Designing an antibody Fv against SUS1

How does an antibody grip a surface where oily and charged side chains sit side by side? That is the problem at a mostly helical site on SUS1, a transcription and mRNA export factor from Debaryomyces hansenii. Leucine, isoleucine and aromatic rings lie among lysines and acids, so covering the former risks stripping water from the latter.

Here is the target: MTQQQDELDQIKSQIQEHLISSGNYDIINKQLKLQLYESGWFDKVTQLANRELQENSAHDTAVSFDQLFSFVKPKAEEMVPSNIKEDVLERLKDYLDDVIQ

And here is the starting Fv: VH: QVQLVQSGAEVKKPGASVKVSCKAFGYTFTKYATHWVRQAPGQGLEWVGWISHDGEIPRYAQKFQGRVTMTRDTSISTAYMELSRLRSDDTAVYYCAREDPFNPSIFDSWGQGTMVTVSS VL: DIQMTQSPSSVSASVGDRVTIACQASQYIDFDLNWYQQRPGKAPQLLIYAADLLASGVPSRFSGSGSGTDFTLTINSLQPEDFATYYCQQFNFLGRTFGGGTKLEIK

In silico complex, binder last:
């Protein structure tokens, strides 16, 4: 790996550790979960998972949790509304501005 | 400055329908989900249902499934709740309320309530 | 559906007292619980969200705690405006369920 990638990984780890120790990780995580609830994201992801399970049951195909998760995860991540991503980014930027100064 | 203004009181007979409106002021209507909560006289709060901020996903409490429809008209920033096949035990004050998807508890605003009376 | 059990159903207290109100969920709900205050003849107002986060403009004498199934609202140093009915409310992506309410009365 390049020296730039190693330095970026160290910075990400330091930011995460400070978020957790300050309690801000928990606050941002709670606020994100509430935003996803209100957007209908959880319902859409649940429908996606149920369709996959139903489709495999109709074809007599057993599905493990790991297989279902691998199918659902990338689709669920793409289904996060862009405005929610932007708001989480803005909260993180505001936090970093306060901490770095 | 955030305000939710509901339609006026209604008196209905059993078996009829009622449609309550909730007009939003002072915020971007399409960024917030709208909830409906009722309270029978002298009773506690009861969640009726909601419609998501984008208007695509209504959800109703199980006891109202098949009798309630929640819609909205974004051109006039107005949410609607229609309850059909009314019974006397549907007599209640019906509130609309919003939730902020970005700050889900900072500005939790409620309408003034709409009294719906169902009597023979 | 998830059932929410509040206790007590009513409590009498004096200005300056500390009061706790309990709320129990019929199943695990993580931190997905809100607290509302309703004064007579008024719409409810949010006090606490996500179990322990104070809503904007709410005095710091209000606090929430708990996770999983057991939750508590605490009011330190009661003020005259705090005599009202308090509701807990579970939420998830499917909907919401209110507790039965706790009426806080002046002694």
């Amino acid at each position: 790996m390049t020296q730039q990638q190693d330095e970026l990984d160290q910075i990400k780890s330091q930011i995460q550790e400070h978020l957790i120790s300050s309690g801000n990780y928990d606050i941002i995580n709670k606020q994100l979960k509430l935003q996803l609830y209100e957007s209908g994201w959880f319902d859409k992801v649940t429908q996606l998972a149920n369709r996959e399970l139903q489709e495999n049951s109709a074809h007599d195909t057993a599905v493990s949790f790991d297989q279902l998760f691998s199918f659902v995860k990338p689709k669920a991540e793409e289904m996060v509304p862009s405005n929610i991503k932007e708001d989480v980014l803005e909260r993180l930027k505001d936090y970093l501005d306060d901490v770095i100064q | 400055q955030v305000q939710l203004v509901q339609s006026g009181a209604e008196v209905k007979k059993p078996g009829a329908s009622v449609k309550v409106s909730c007009k939003a002021f002072g915020y971007t209507f399409t960024k917030y989900a709208t909830h409906w909560v009722r309270q029978a006289p002298g009773q506690g709060l009861e969640w009726v249902g909601w419609i998501s901020h984008d208007g695509e996903i209504p959800r109703y409490a199980q006891k109202f499934q098949g009798r309630v429809t929640m819609t909205r008209d974004t051109s006039i920033s107005t949410a609607y709740m229609e309850l059909s096949r009314l019974r006397s035990d549907d007599t209640a004050v019906y509130y609309c309320a919003r939730e902020d998807p970005f700050n889900p508890s900072i500005f939790d605003s409620w309408g003034q309530g709409t009294m719906v009376t169902v009597s023979s | 559906d998830i059932q929410m059990t509040q206790s007590p159903s009513s409590v009498s207290a004096s200005v300056g007292d500390r009061v706790t109100i309990a709320c129990q969920a019929s199943q695990y709900i993580d931190f997905d619980l809100n607290w509302y205050q309703q004064r007579p003849g008024k719409a409810p107002q949010l006090l606490i969200y996500a179990a322990d986060l104070l809503a904007s403009g709410v005095p710091s004498r209000f606090s929430g705690s708990g996770s999983g199934t057991d939750f508590t609202l605490t009011i330190n140093s009661l003020q005259p405006e705090d005599f009202a009915t308090y509701y807990c409310q579970q939420f998830n992506f499917l909907g919401r369920t209110f507790g039965g309410g706790t009426k806080l009365e002046i002694k």

We infer what each sequence change does from how a structure prediction model rates the interface, so all structures and outcomes are computed rather than measured. Residues are numbered sequentially along each chain, not by an antibody convention. Each variant is made from, and compared with, the best design so far, the incumbent. At first that is the starting Fv, which the model cannot place reliably on the target.

1. We begin with heavy-chain N103G, in CDR-H3, which underperforms the starting design in silico. Glycine removes an amide side chain and gives the backbone more freedom. Neither design has a trustworthy placement, though, so no contact can explain the result.

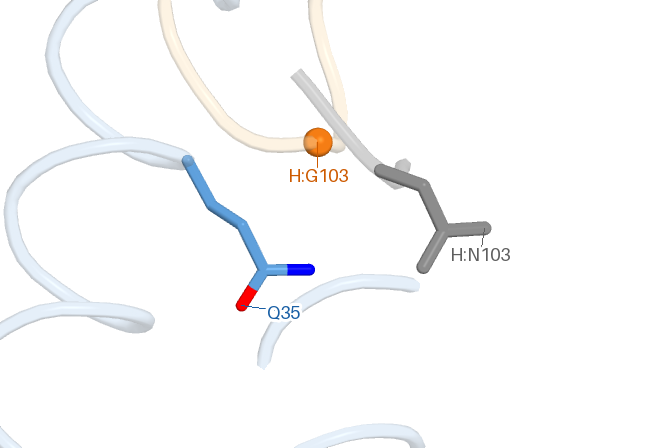
Heavy-chain N103G near target Q35, with the old binder laid onto the new pose; close-ups show the old side chain in gray, the new in orange and target residues in blue. These views use one predicted model apiece and draw its polar contacts as dashes; some don't hold up in repeat predictions, and the text doesn't count them.

2. Heavy-chain P101H comes with light-chain D52Y/F93I, and this variant also underperforms in silico. CDR-H3 loses a rigid proline, CDR-L2 trades an acid for a ring, and CDR-L3 trades a ring for a branched side chain. The docking remains too uncertain to interpret, and we keep the starting design.

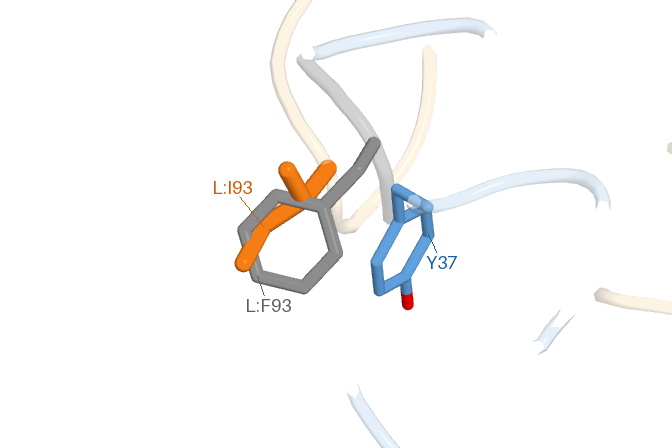
Light-chain F93I near target Y37, with the old binder laid onto the new pose.

3. Now take heavy-chain F107T with light-chain L94A. In silico, the pair outperforms the incumbent by a wide margin, and both replacements are carried forward. The Fv now settles into a defined position, yet neither the threonine in CDR-H3 nor the alanine in CDR-L3 touches the target consistently. Both replace larger hydrophobic side chains, so perhaps shedding bulk lets the loops adopt a shape that fits. We cannot divide the credit between them.

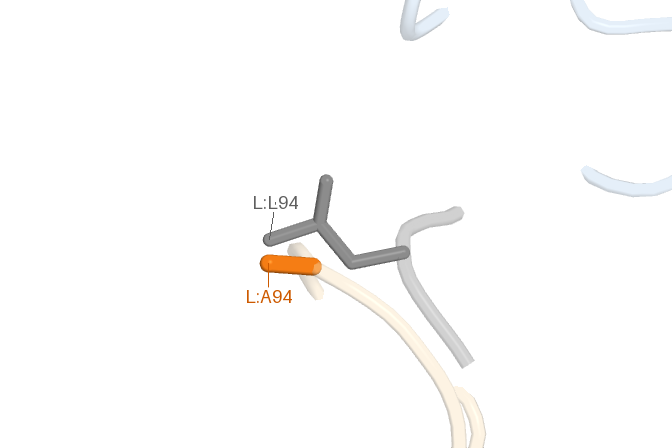
Light-chain L94A, with no target residue close enough to draw.

4. Heavy-chain K31Q with light-chain D32V/F91Y underperforms the new incumbent severely in silico. In the incumbent, light-chain D32 in CDR-L1 forms a salt bridge with target K33, and light-chain F91 in CDR-L3 rests against target L34 and Y37. Heavy-chain K31, in CDR-H1, only grazes target N83. The variant has no dependable placement. Valine cannot pair with a lysine's charge, which is a plausible cause, though not an isolated one.

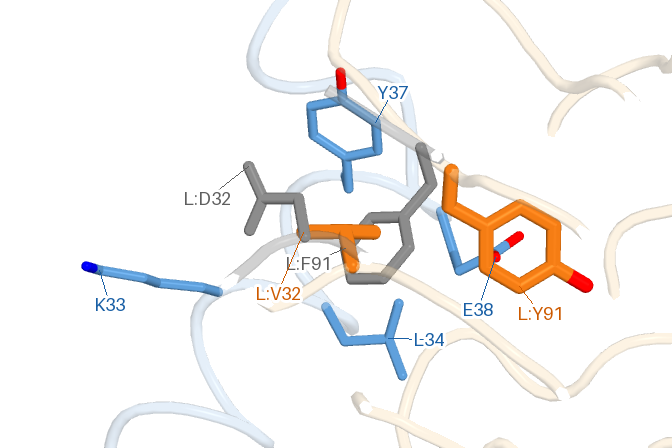
Light-chain D32V/F91Y with target K33, L34, Y37 and E38.

5. With heavy-chain E56D, in CDR-H2, the variant roughly matches the incumbent in silico. Glutamate reaches target K44 to form a salt bridge, whereas aspartate, one methylene shorter, only brushes it. This particular bridge therefore seems to contribute little here. The glutamate stays.

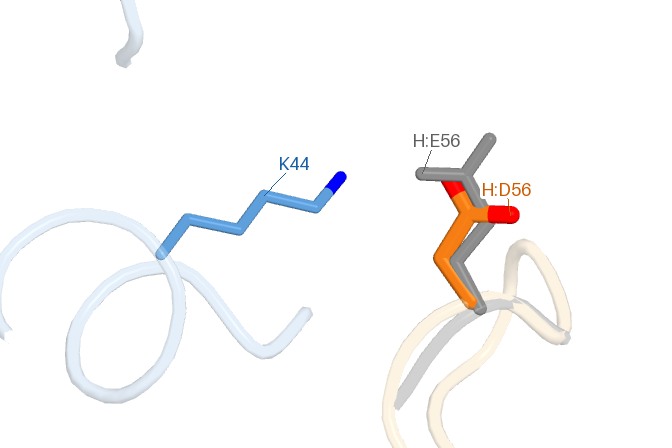
Heavy-chain E56D beside target K44.

6. Next is heavy-chain S52N/I57V/F102Y, which greatly underperforms in silico. Beforehand, heavy-chain S52 skims target E38, S39 and G40, while its CDR-H2 neighbour I57 lies against target D43 and K44. Heavy-chain F102 covers target Q35 and D87 and shares a backbone hydrogen bond with R91. Afterwards, the model cannot settle on a position. Crowding by asparagine, valine's shorter reach or a poorly accommodated tyrosine hydroxyl could each be responsible.

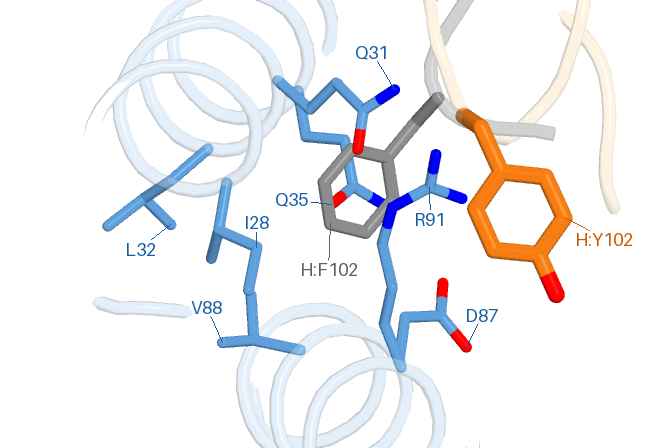
Heavy-chain F102Y among target residues including Q31, Q35, D87 and R91.

7. Combine heavy-chain I57Y with light-chain D32Q/F93Y, and the result again underperforms heavily in silico. A large ring replaces the isoleucine lying on target D43 and K44, and a neutral amide replaces the acid paired with target K33. Light-chain F93 has only glancing contact with target Y37 and F42 to lose. Both variants that neutralize light-chain D32 lack a reliable placement, which suggests, without proving, that its charge matters.

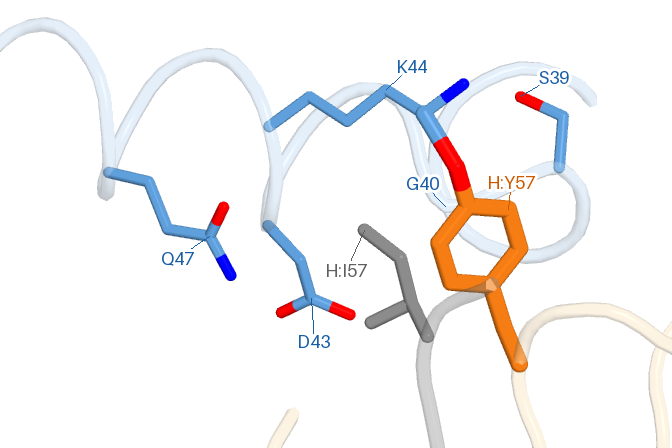
Heavy-chain I57Y with target S39, G40, D43, K44 and Q47.

8. Heavy-chain I57V joins light-chain F31D/F91Y, and in silico the variant underperforms by a long way. Each replacement alters a packing residue: heavy-chain I57 on target D43 and K44, light-chain F31 on target K30 and K33, and light-chain F91 on target L34 and Y37. The docking becomes uncertain, as it has whenever heavy-chain I57 has changed, but always alongside other replacements.

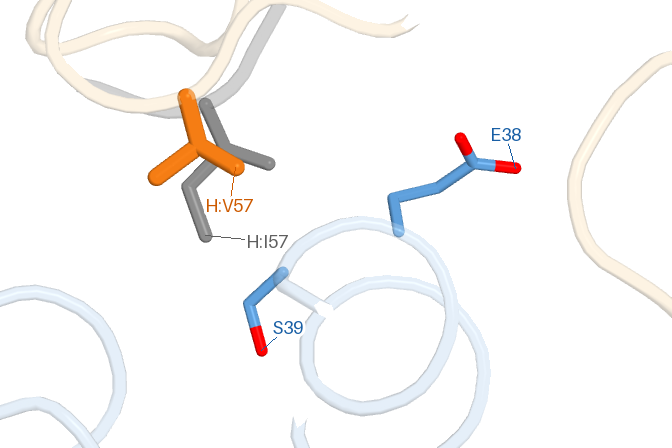
Heavy-chain I57V near target E38 and S39, with the old binder laid onto the new pose.

9. Heavy-chain P101V, in CDR-H3, outperforms the incumbent in silico and is carried forward. Proline touches only target L34, while valine lies against L34, Q35 and E38. Elsewhere, heavy-chain E56 gains packing against target K44. This time the credit belongs to one replacement. A compact, branched side chain appears to suit this helix face, and releasing proline's backbone constraint may help too.

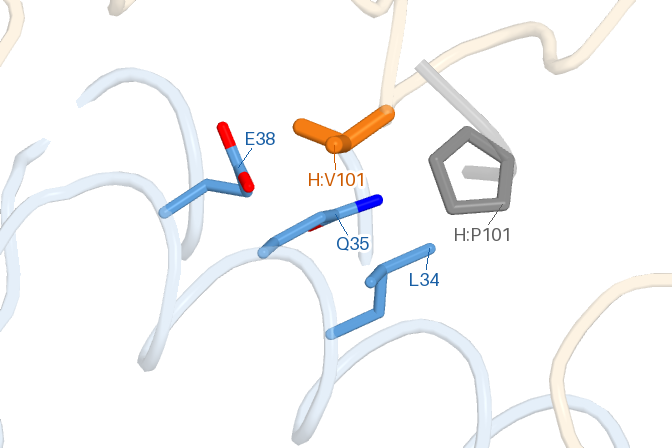
Heavy-chain P101V with target L34, Q35 and E38.

10. What about heavy-chain V101L with light-chain N92D? It underperforms in silico. Leucine covers the same target residues as valine and adds backbone hydrogen bonds to Q35 and R91, while light-chain position 92 still only grazes target Y37. CDR-H3 gains other contacts too, but heavy-chain F102 loses its hydrogen bond to target R91, and heavy-chain E56 and I57 stop packing against target K44. The larger leucine may shift the fit, although the added acid could also be at fault.

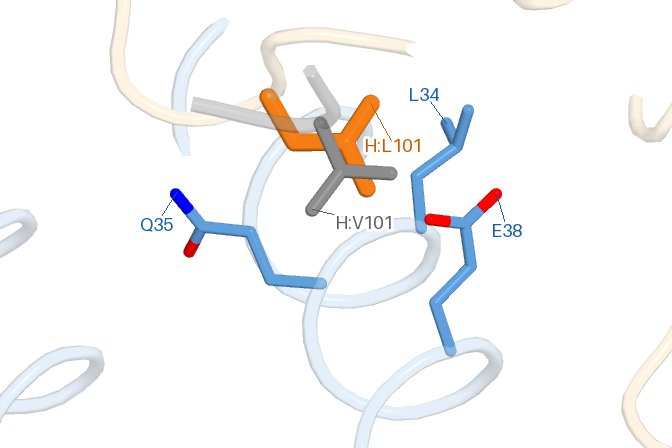
Heavy-chain V101L with target L34, Q35 and E38.

11. The variant carrying heavy-chain E56D and light-chain F31Q/F91M underperforms in silico. Its glutamine hydrogen-bonds to target K30 but gives up K33, and its methionine keeps the packing against target L34 and Y37. The aspartate has no consistent partner. Meanwhile, heavy-chain I57 slides from target D43 and K44 to Q47, and heavy-chain V101 leaves target L34. The disturbed packing may outweigh the new hydrogen bond.

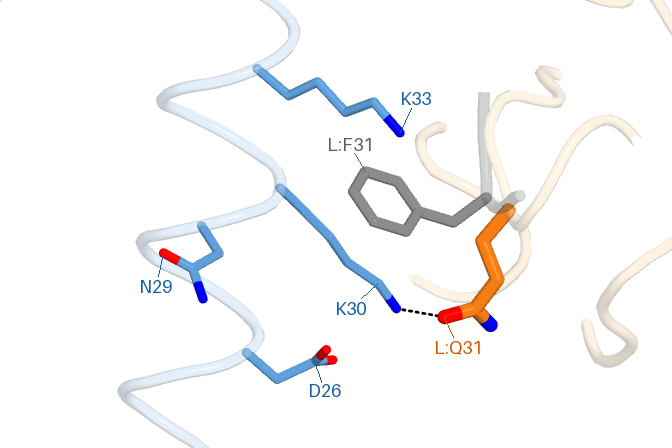
Light-chain F31Q with target D26, N29, K30 and K33.

12. Heavy-chain E56D returns alone, now on the incumbent with heavy-chain V101, and comes out about level in silico. Here aspartate keeps the salt bridge to target K44 but not the packing, and light-chain L53 loses touch with target I27. Either acid seems acceptable, and the incumbent stands.

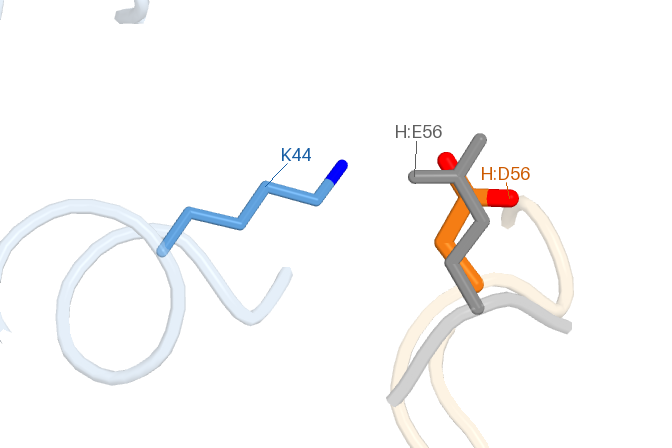
Heavy-chain E56D next to target K44.

13. For heavy-chain H53P with light-chain F31D/N92D, the in silico result is close to a tie, so nothing is carried forward. Proline in CDR-H2 rests on target S39 as histidine does, and light-chain D92 settles against target Y37. Light-chain D31 forms salt bridges with target K30 and K33, where the phenylalanine ring offers packing. However, it also approaches the like charge of target D26, and packing against K33 is lost. These gains and costs may cancel.

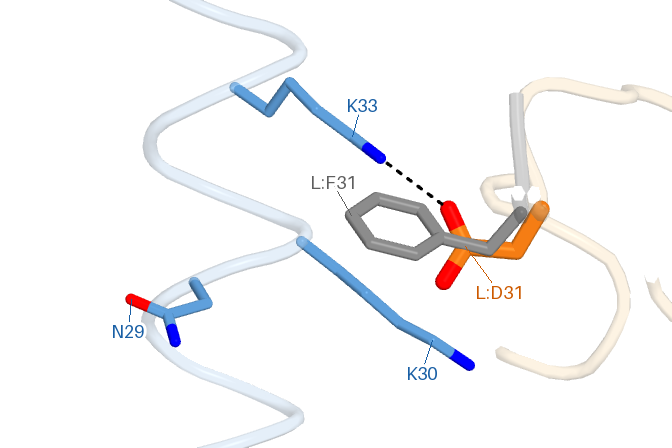
Light-chain F31D with target N29, K30 and K33.

14. On its own, light-chain F31Y in CDR-L1 underperforms in silico. Tyrosine lies against target K30 and K33 just as phenylalanine does. The differences appear over in CDR-H2, which gains packing against target S39, G40 and P81 while heavy-chain E56 loses its hold on K44. Since that salt bridge seemed dispensable in variant 5, the contacts do not clearly explain the hydroxyl's cost.

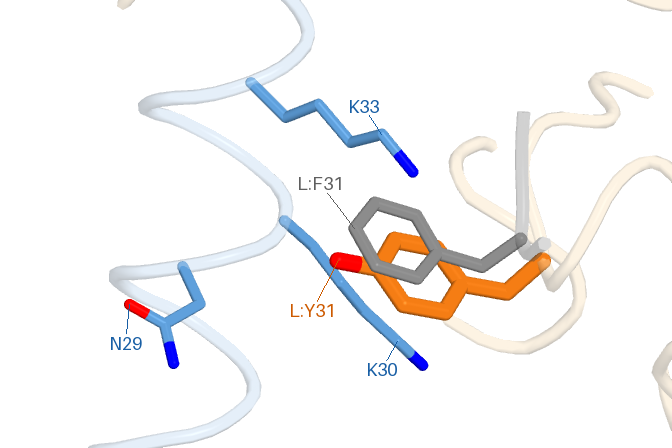
Light-chain F31Y with target N29, K30 and K33.

15. Pairing heavy-chain K31R with light-chain F31D gives a variant that underperforms in silico. The arginine finds no lasting contact, where lysine grazes target N83. The aspartate again bridges to target K30 and K33 while sitting near D26. CDR-H3 gains backbone hydrogen bonds, but heavy-chain F102 loses its contacts with target D87 and R91. Variant 13 tolerates the same aspartate, so its effect may depend on the accompanying replacements.

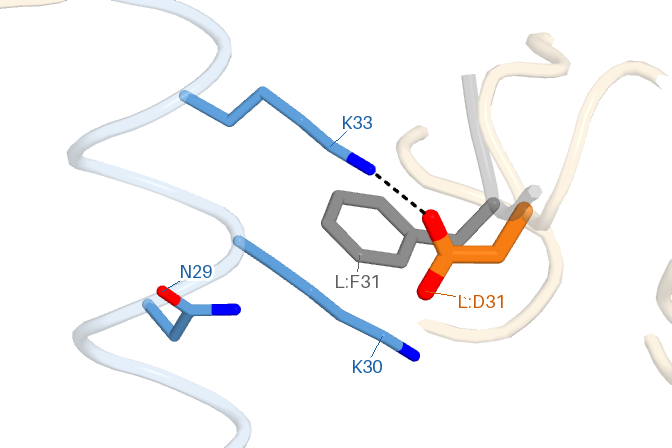
Light-chain F31D beside target N29, K30 and K33.

16. Heavy-chain K31R/N103G with light-chain F91Y slightly outperforms the incumbent in silico and takes its place. The arginine again has no steady partner, and the tyrosine preserves the ring's packing against target L34 and Y37. Unlike the asparagine, which has no consistent contact, heavy-chain G103 makes a backbone hydrogen bond to target R91, while heavy-chain F102 loses its own. Heavy-chain I106 gains packing against target L34, while heavy-chain E56 and light-chain F93 lose theirs against target K44 and Y37, respectively. Glycine's flexibility may help, but no replacement is isolated, and each has appeared in a variant that underperforms.

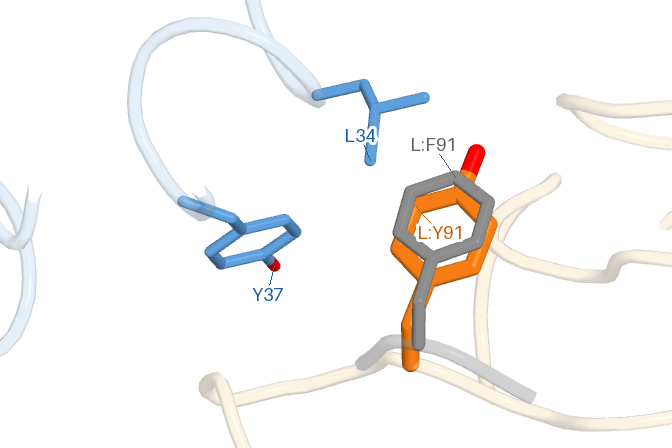
Light-chain F91Y with target L34 and Y37.

Variant 16 is the best design overall, and it far outperforms the start in silico. It carries heavy-chain K31R/P101V/N103G/F107T and light-chain F91Y/L94A, and its interface is predicted with moderate confidence.

Here is its sequence: VH: QVQLVQSGAEVKKPGASVKVSCKAFGYTFTRYATHWVRQAPGQGLEWVGWISHDGEIPRYAQKFQGRVTMTRDTSISTAYMELSRLRSDDTAVYYCAREDVFGPSITDSWGQGTMVTVSS VL: DIQMTQSPSSVSASVGDRVTIACQASQYIDFDLNWYQQRPGKAPQLLIYAADLLASGVPSRFSGSGSGTDFTLTINSLQPEDFATYYCQQYNFAGRTFGGGTKLEIK

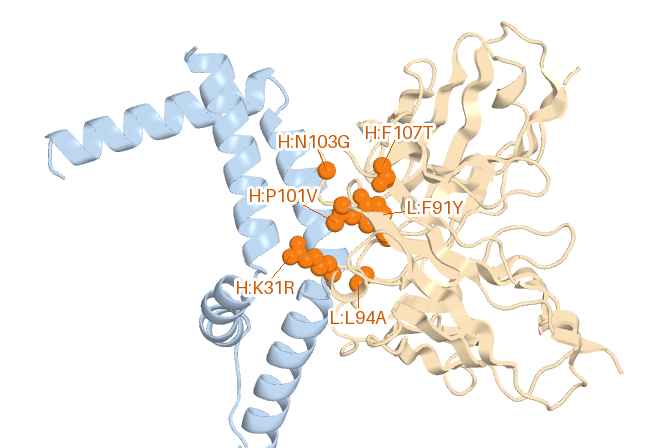
The whole final complex, with the target in pale blue, the binder in pale orange and side chains that differ from the start as orange spheres.

So what does this target want? At the centre, the predictions favor close-fitting nonpolar cover for target L34 and Y37, supplied by heavy-chain V101 and I106 and an aromatic ring at light-chain 91. Heavy-chain F102 extends the packing to target Q35, N83, I84 and D87, and CDR-H3 makes backbone hydrogen bonds to target Q31, Q35 and R91. Small side chains at heavy-chain 107 and light-chain 94, tested only together, bring the largest predicted gain.

Around that centre, the predictions favor opposite charges backed by packing. Light-chain D30, D32 and D52 meet the target's lysines K30 and K33, with light-chain F31 lying against both. Heavy-chain D54 and either acid at heavy-chain 56 face target K44, beside the packing of heavy-chain I57. Target D43 pairs with heavy-chain R59, and target E38 with light-chain R96 and heavy-chain H35.

As for what to avoid, the predictions disfavor tyrosine at light-chain 31 and prefer valine to proline at heavy-chain 101. Less firmly, because the evidence comes from combined replacements, they argue against leucine at heavy-chain 101, neutralizing light-chain D32, or altering heavy-chain I57 and F102. An extra salt bridge or hydrogen bond does not ensure a better prediction, so weigh it against the packing it displaces.